The target, a bacterial DUF5678 domain-containing protein: MAVGDFMTKEEIYAEFESEWIVLKDPVVENYEVKGGILVSHGKDRDAVYAKMSEIPIPRSIATMYTGKIPKGTAVVI

The starting antibody Fv: VH: EVQLVESGGGLVQPGGSLRLSCAASGFTFREYWMSWVRQAPGKGLEWVANINATGSNTYYLDSLKGRFTISRDNAKNSLYLQMNSLRAEDTAVYYCARKQQRKSKDNSPWGQGTLVTVSS VL: DIQMTQSPSSLSASVGDRVTITCRASQGIDDELAWYQQKPGKAPKLLLYAADKLASGVPSRFSGSGSGTDFTLTISSLQPEDFATYYCQQNYNYPWTFGQGTKVEIK

Predicted starting complex, target first:
């Protein structure tokens, strides 16, 4: 799977282990991201999220993490 | 017994067309992304095209876009490469390959290849 | 396009030797790198994917390392069946690209 591929949620979870994911033009059904075009992925969240600025305006973006959030970890937006 | 078998190669004149086929067996073909990769005689490997599991998305080496078309028929377990406006630089052995999935333990096979020769 | 540069282009080695082949990407590819073995007249065979994951049926003497731009294939103890040409390939971004190959020959 490569940057520029359209990937389903299932493909993303199968392909990327404990990685941060940026998608453009996501497909959303019942308030859930079902897939999108891969913009960036990787283990370094800041490097992966830096690629969001390369998406043309107007932009539609989804982000994902394919790992587990450890119990007791606070998620700060 | 995962197998991929290419066919349809041959000698063709510049500007001609060929359609390559790849017959898949021993795995659930419709669940896998597939690729074409070529190798000119005595040269290295060059990626040609990808197709997703359903056939809804295709990806090409830019220089081949518009001349080559990847397609699949999941009911027939078959992958295709339509090659139009062939040029001498398209002369190569063409391989079909199944994309390796990170969670799969299967060894992702390549076919044995089919030779395309474009020559006057 | 991401260029993949292998080093060396060829090497001579004896059975039992430790062999190291490097692959350098012209830009970061995370771990999206595969290694292939090809013998004359045969199709390439996948050895490793995701930089360090061994494909099914591949002997444990093969190992991979690296992330980002610098990657290494190691054969810990070369066997007679390992004399072949080896290719790295990135699948991070289109077009997918291969290194030029490394020919491993008997000394």
């Amino acid at each position: 799977m490569a940057v520029g591929d359209f990937m389903t949620k299932e493909e993303i979870y199968a392909e990327f282990e404990s990685e941060w994911i940026v998608l453009k033009d996501p497909v959303v059904e019942n308030y859930e991201v079902k897939g999108g075009i891969l913009v960036s992925h990787g283990k370094d969240r800041d490097a992966v999220y830096a690629k969001m600025s390369e998406i043309p305006i107007p932009r539609s973006i989804a982000t994902m993490y394919t790992g587990k959030i450890p119990k007791g970890t606070a998620v700060v937006i | 017994e995962v197998q991929l078998v290419e066919s349809g190669g041959g000698l063709v004149q510049p500007g001609g067309s060929l359609r390559l086929s790849c017959a898949a067996s021993g795995f659930t073909f419709r669940e896998y992304w597939m690729s074409w990769v070529r190798q000119a005689p005595g040269k290295g490997l060059e990626w040609v095209a990808n197709i997703n599991a359903t056939g809804s998305n295709t990806y090409y080496l830019d220089s081949l876009k518009g001349r080559f078309t990847i397609s699949r028929d999941n009911a027939k377990n078959s992958l295709y490469l339509q090659m139009n406006s062939l040029r001498a630089e398209d002369t190569a052995v063409y391989y079909c390959a199944r994309k390796q999935q990170r969670k799969s333990k299967d060894n992702s096979p390549w076919g044995q290849g089919t030779l395309v020769t474009v020559s006057s | 396009d991401i260029q993949m540069t292998q080093s060396p282009s060829s090497l001579s080695a004896s059975v039992g030797d430790r062999v190291t082949i490097t692959c350098r990407a012209s830009q970061g590819i995370d771990d999206e790198l595969a290694w292939y073995q090809q013998k004359p007249g045969k199709a390439p065979k996948l050895l490793l994917y995701a930089a360090d994951k061994l494909a099914s049926g591949v002997p444990s003497r093969f190992s991979g390392s690296g992330s980002g731009t610098d990657f290494t294939l190691t054969i810990s103890s070369l066997q007679p069946e390992d004399f072949a040409t080896y290719y790295c390939q990135q699948n991070y971004n289109y077009p997918w690209t291969f290194g030029q190959g490394t020919k491993v020959e008997i000394k």

The site combines the target's N-terminal stretch, Met1 to Phe6, with an acidic helix and loop running from Glu11 to Glu19. Target His41 and Lys51 lie alongside. HC and LC mark the antibody's heavy and light chains, each numbered sequentially. All structures and outcomes here are model predictions, and none has been checked by experiment. Each variant is compared with the template, the best design up to that point.

The first variant is HC Arg102→Gln / LC Tyr94→Trp. The arginine, in CDR-H3, rests against target Glu15, while the CDR-L3 tyrosine lies against target Ala2 and Asp5 and hydrogen-bonds to the latter. The pair underperforms in silico, and no reliable binding pose emerges. Losing a positive charge beside an acidic patch could be responsible, as could trading the tyrosine hydroxyl for a bulkier ring.

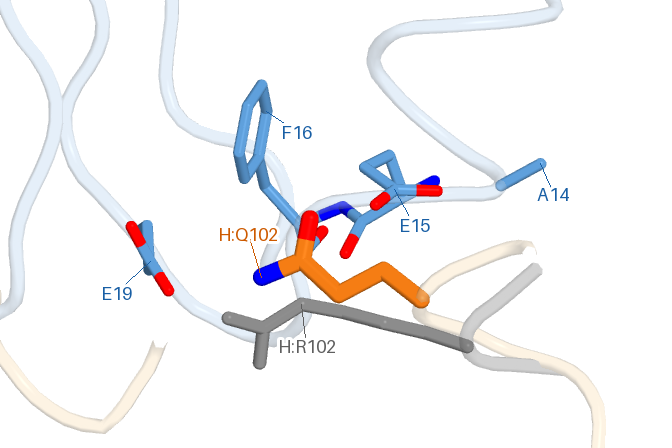
HC Arg102→Gln, overlaid on the template's pose near target Ala14, Glu15, Phe16 and Glu19, with the old side chain in gray, the new one in orange and target residues in blue. The close-ups each come from a single predicted structure, whose polar contacts are dashed; only those that persist from model to model count as bonds in the text.

HC Arg102→Ser / Lys103→Arg changes the same arginine and its neighbor, a lysine that touches target Ala14 and hydrogen-bonds to the backbone of target Tyr13. This variant also underperforms, with its placement uncertain. Position 103 stays positive, but that evidently cannot compensate for a short, neutral residue at 102, or else the arginine fits poorly itself.

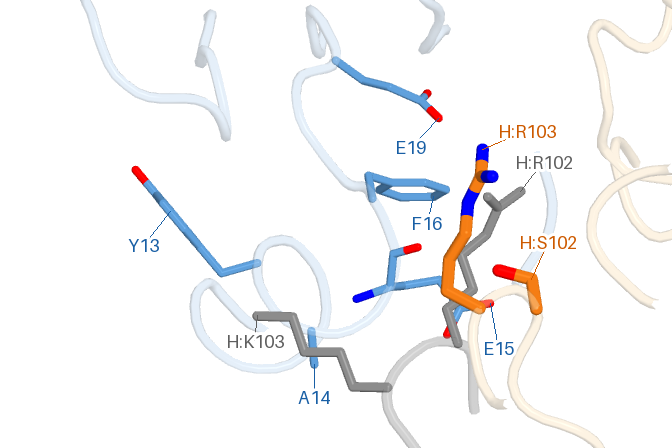
HC Arg102→Ser / Lys103→Arg, overlaid on the template's pose beside target Tyr13 to Phe16 and Glu19.

HC Gln101→Asn / LC Glu32→Asp shortens two side chains by one carbon each. The glutamine only grazes target Glu15, and the CDR-L1 glutamate leans on target His41 and hydrogen-bonds to it. In silico, the result outperforms the starting design and becomes the template. HC Asn101 hydrogen-bonds to the backbone of target Ala14, LC Asp32 keeps the histidine bond, and HC Lys103 gains contact with target Glu15 and Phe16. The shorter side chains may let CDR-H3 settle closer, though their contributions cannot be separated.

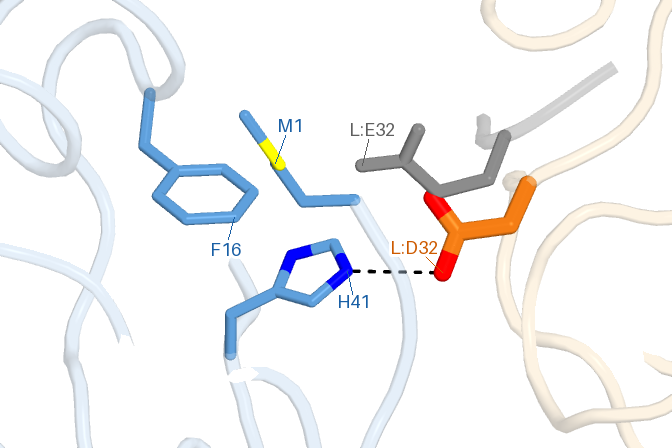
LC Glu32→Asp with target Met1, Phe16 and His41.

Next comes HC Arg30→Ser / Lys99→Arg. Arg30, in CDR-H1, has no lasting contact with the target, whereas Lys99 sits against target Met1 and forms a salt bridge with target Glu15. This pair outperforms the template, and both substitutions are kept. HC Ser30 stays clear of the target and HC Arg99 has the same partners as the lysine, so the contacts do not explain the gain. Arginine's broad, flat charged group may simply meet the glutamate at a better angle.

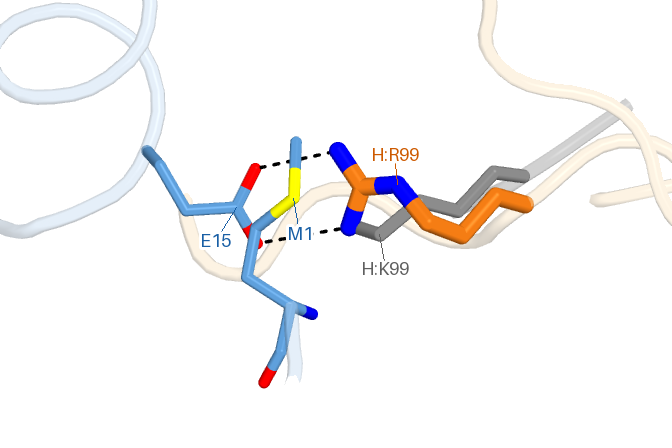
HC Lys99→Arg beside target Met1 and Glu15.

LC Asp30→Asn / Asn93→Ser / Trp96→Ile alters three residues that only skim the target in this template: Asp30 at His41, Asn93 at Ala2 and Val3, and Trp96 at Ala2. The variant outperforms in silico, and all three carry forward. LC Asn30 now hydrogen-bonds to the backbone of target His41, while Ser93 and Ile96 remain peripheral. An amide can donate a hydrogen bond where a carboxylate cannot, and it removes negative charge near an acidic surface. That is a plausible explanation, although this substitution is never tried alone.

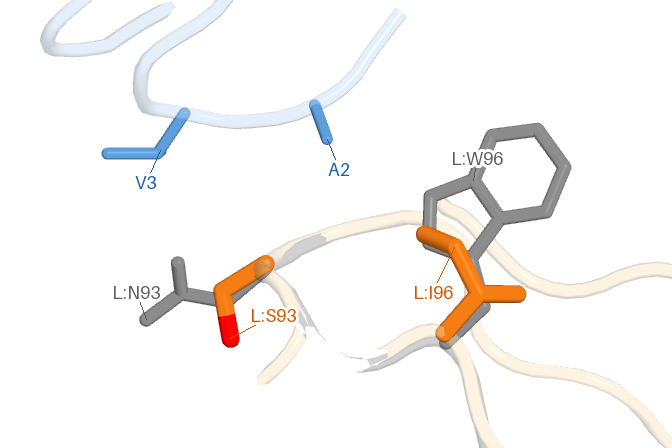
LC Asn93→Ser / Trp96→Ile next to target Ala2 and Val3.

In LC Asn91→Tyr / Tyr94→Asn, the outgoing asparagine just brushes target Met1 and Ala2, and the outgoing tyrosine is the one covering target Ala2 and Asp5. The combination underperforms. LC Tyr91 adds little. LC Asn94 still bonds to Asp5 and makes a backbone hydrogen bond with target Val3, but the ring's packing is gone. HC Tyr59 loses its hold on the target, and the Glu15 salt bridge passes from HC Arg99 to Arg102. The interface appears to shift, with the new contacts failing to repay the lost ones.

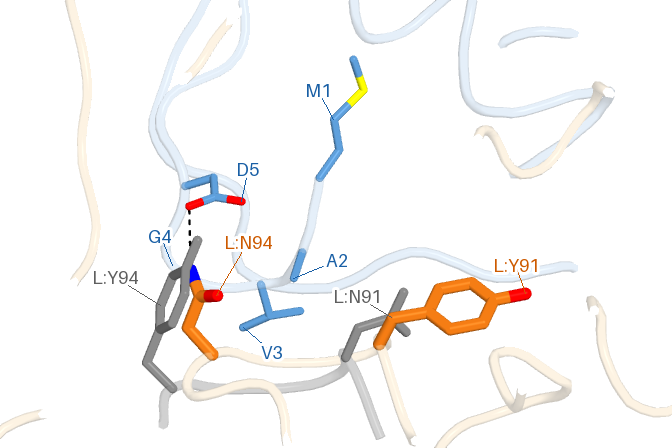
LC Asn91→Tyr / Tyr94→Asn along target Met1 to Asp5.

HC Asn101→His / LC Tyr92→Ile touches both chains. By now the asparagine hydrogen-bonds to target Glu15 as well as the Ala14 backbone. The tyrosine lies against target Val3, and their backbones share a hydrogen bond. Here the design underperforms by a wide margin. HC His101 hardly reaches Glu15, and LC Ile92 keeps the backbone bond but loses the packing. HC Arg99 also switches from target Glu15 to Asp5, and HC Arg102 leaves target His41. Side-chain shape probably matters at one or both substituted positions.

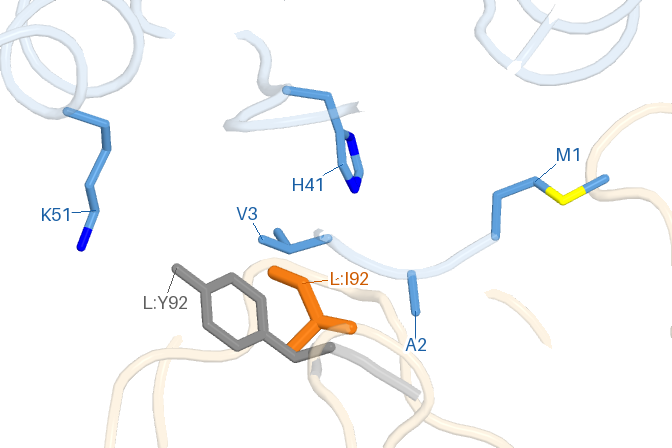
LC Tyr92→Ile with target Met1, Ala2, Val3, His41 and Lys51.

HC Arg99→Lys / LC Ile96→Asn restores the original lysine in place of the arginine that meets target Met1 and Glu15, and replaces an isoleucine at the fringe of target Ala2. It underperforms in silico. LC Asn96 stays marginal, while HC Lys99 only brushes Met1 and makes no salt bridge. Lysine did form that bridge in the starting design, so it may hold the contact less dependably than arginine, or the polar residue at LC 96 may disturb its surroundings.

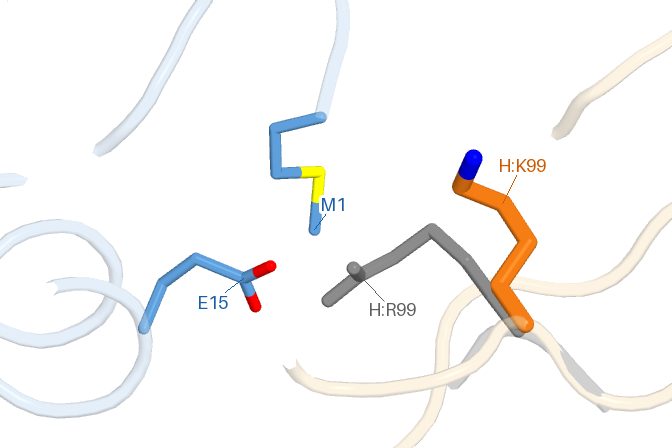
HC Arg99→Lys near target Met1 and Glu15.

HC Trp33→Ile / Tyr59→Asp replaces two aromatic residues. The CDR-H1 tryptophan spans target Met1, Asp5 and Glu11, hydrogen-bonding to the last. The CDR-H2 tyrosine lies on target Asp5 and bonds to the Phe6 backbone. This variant badly underperforms, and its pose cannot be predicted with confidence. Isoleucine offers neither a broad face nor a side-chain donor, and the aspartate would bring negative charge toward Asp5, so both are likely liabilities.

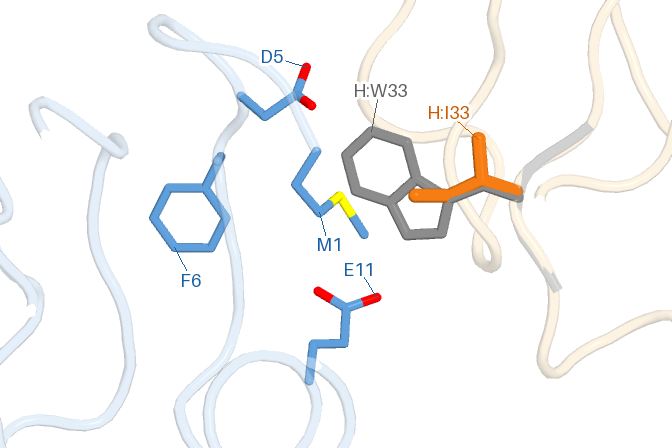
HC Trp33→Ile, overlaid on the template's pose with target Met1, Asp5, Phe6 and Glu11.

With HC Asn101→Thr / Arg102→Leu / LC Asp32→Gly, the residues replaced include the asparagine bonded to target Ala14 and Glu15 and the aspartate bonded to target His41. In this template, HC Arg102 lies across target Glu15, Phe16 and His41, bonds to Glu15 through its backbone and forms a salt bridge with Glu19. The variant falls far short in silico, with no dependable pose. Leucine cannot pair with a carboxylate and glycine has no side chain to offer the histidine, so several polar links are probably lost together.

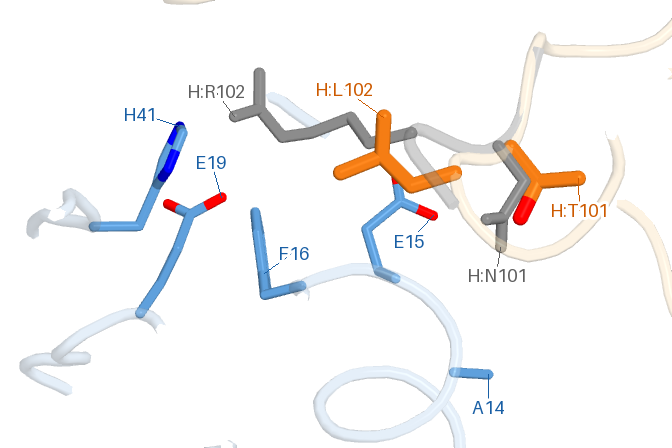
HC Asn101→Thr / Arg102→Leu, overlaid on the template's pose among target Ala14, Glu15, Phe16, Glu19 and His41.

HC Asn101→Asp / LC Asn91→Gly exchanges the amide at target Ala14 and Glu15 for an acid of similar shape, and trims a residue lightly touching target Met1 and Ala2. The template comes out ahead, with this pair underperforming. LC Gly91 remains marginal, but HC Asp101 loses the hydrogen bonds and sits close to the like-charged Glu15. HC Arg99 turns to target Asp5, while HC Arg102 takes up Glu15 and leaves target Phe16 and His41. Charge repulsion is a likely cause of the rearrangement.

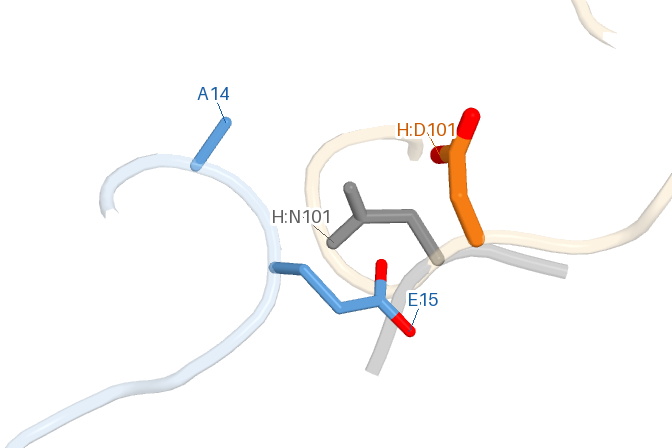
HC Asn101→Asp beside target Ala14 and Glu15.

HC Arg102→Gly / LC Asn30→Lys replaces the arginine that reaches from target Glu15 to Glu19 and His41, along with the asparagine bonded to the His41 backbone. It underperforms heavily, leaving the binding geometry unresolved. Glycine gives up the arginine's packing and charge and may loosen the loop. A new positive charge on the light chain apparently cannot stand in for it.

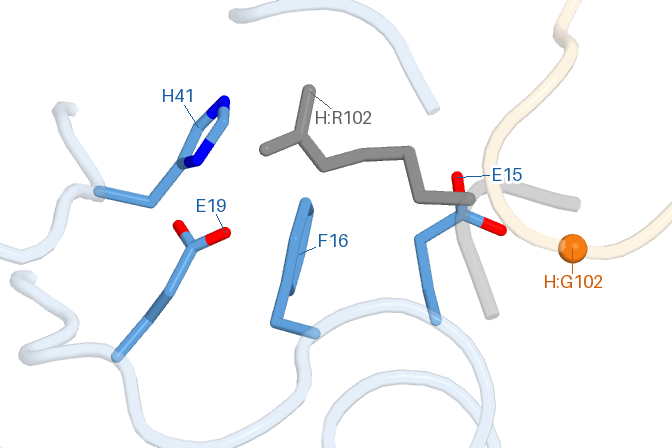
HC Arg102→Gly, overlaid on the template's pose with target Glu15, Phe16, Glu19 and His41.

HC Arg99→Ser / LC Tyr92→Phe shortens the residue contacting target Met1 and Glu15 and takes the hydroxyl off the ring at target Val3. The design underperforms sharply in silico, and no convincing pose is found. Phenylalanine could in principle preserve both the packing and the backbone bond, which makes the loss of arginine's reach and charge the likelier cause.

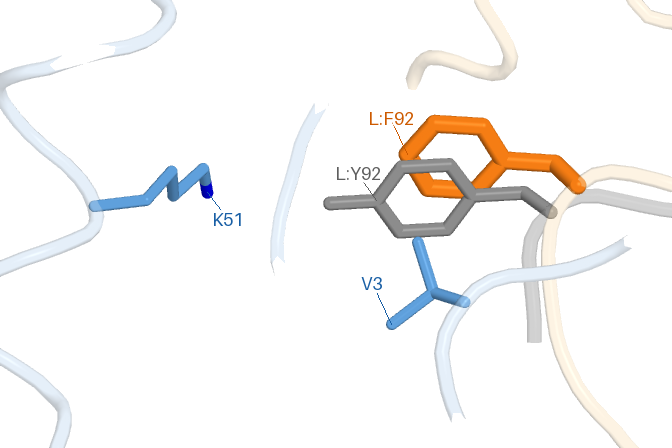
LC Tyr92→Phe, overlaid on the template's pose near target Val3 and Lys51.

HC Tyr59→Ile / Arg99→Leu puts aliphatic side chains in place of the tyrosine at target Asp5 and Phe6 and the arginine at target Met1 and Glu15. The outcome is far below the template. Neither new residue keeps a stable contact, HC Asn101 loses target Ala14 and Glu15, and LC Asp31 ends up near the like-charged target Glu19. The damage spreads beyond the substituted sites, suggesting that the original residues help position the whole Fv.

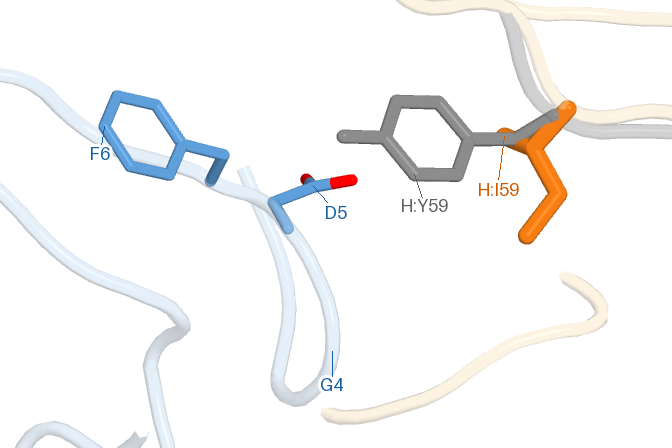
HC Tyr59→Ile next to target Gly4, Asp5 and Phe6.

HC Arg99→Leu / LC Tyr94→His pairs the same replacement of the arginine at target Met1 and Glu15 with a change to the tyrosine at target Ala2 and Asp5. It underperforms in silico, though less severely. LC His94 retains the Ala2 contact and the Asp5 hydrogen bond, but no longer packs against Asp5. HC Leu99 only grazes Met1, and HC Arg102 slips off target His41. Histidine seems a partial stand-in for tyrosine, while leucine cannot supply the salt bridge.

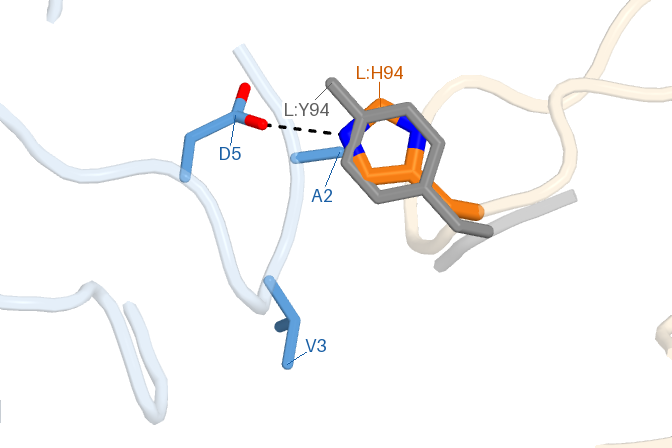
LC Tyr94→His with target Ala2, Val3 and Asp5.

The best design overall therefore carries HC Arg30→Ser / Lys99→Arg / Gln101→Asn and LC Asp30→Asn / Glu32→Asp / Asn93→Ser / Trp96→Ile. It far outperforms the starting Fv in silico, and its interface is predicted with confidence.

Its sequences are: VH: EVQLVESGGGLVQPGGSLRLSCAASGFTFSEYWMSWVRQAPGKGLEWVANINATGSNTYYLDSLKGRFTISRDNAKNSLYLQMNSLRAEDTAVYYCARRQNRKSKDNSPWGQGTLVTVSS VL: DIQMTQSPSSLSASVGDRVTITCRASQGINDDLAWYQQKPGKAPKLLLYAADKLASGVPSRFSGSGSGTDFTLTISSLQPEDFATYYCQQNYSYPITFGQGTKVEIK

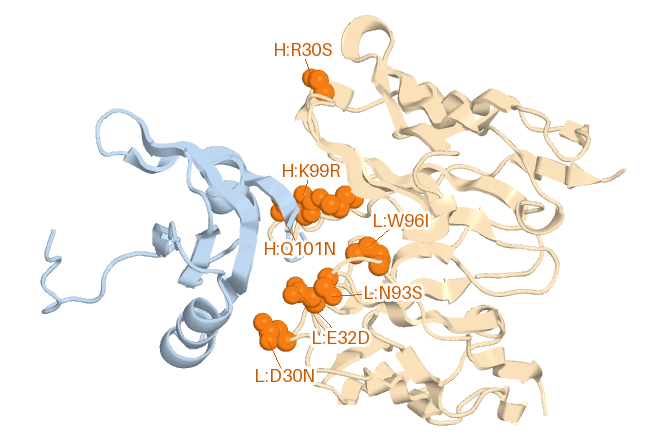
The whole final complex, with the target in pale blue, the binder in pale orange and side chains that differ from the start as orange spheres.

Against this target, the predictions favor a positively charged CDR-H3 facing the acidic helix and loop. HC Arg99 pairs with target Glu15, Arg102 with Glu19, and Lys103 with Glu17, while a small, neutral amide at HC 101 bonds to Ala14 and Glu15. The target's N-terminal stretch is best served by aromatic residues, which combine broad packing with hydrogen bonds: HC Trp33 and Tyr59, and LC Tyr92 and Tyr94. Around target His41, the favored partners are short and polar, namely LC Asn30 and Asp32.

The predictions argue against an acid at HC 101, uncharged residues at HC 99 or 102, and smaller side chains in place of the interface aromatics. Because every variant changes several residues at once, these preferences are inferred from patterns across variants, and the share of any single substitution remains uncertain.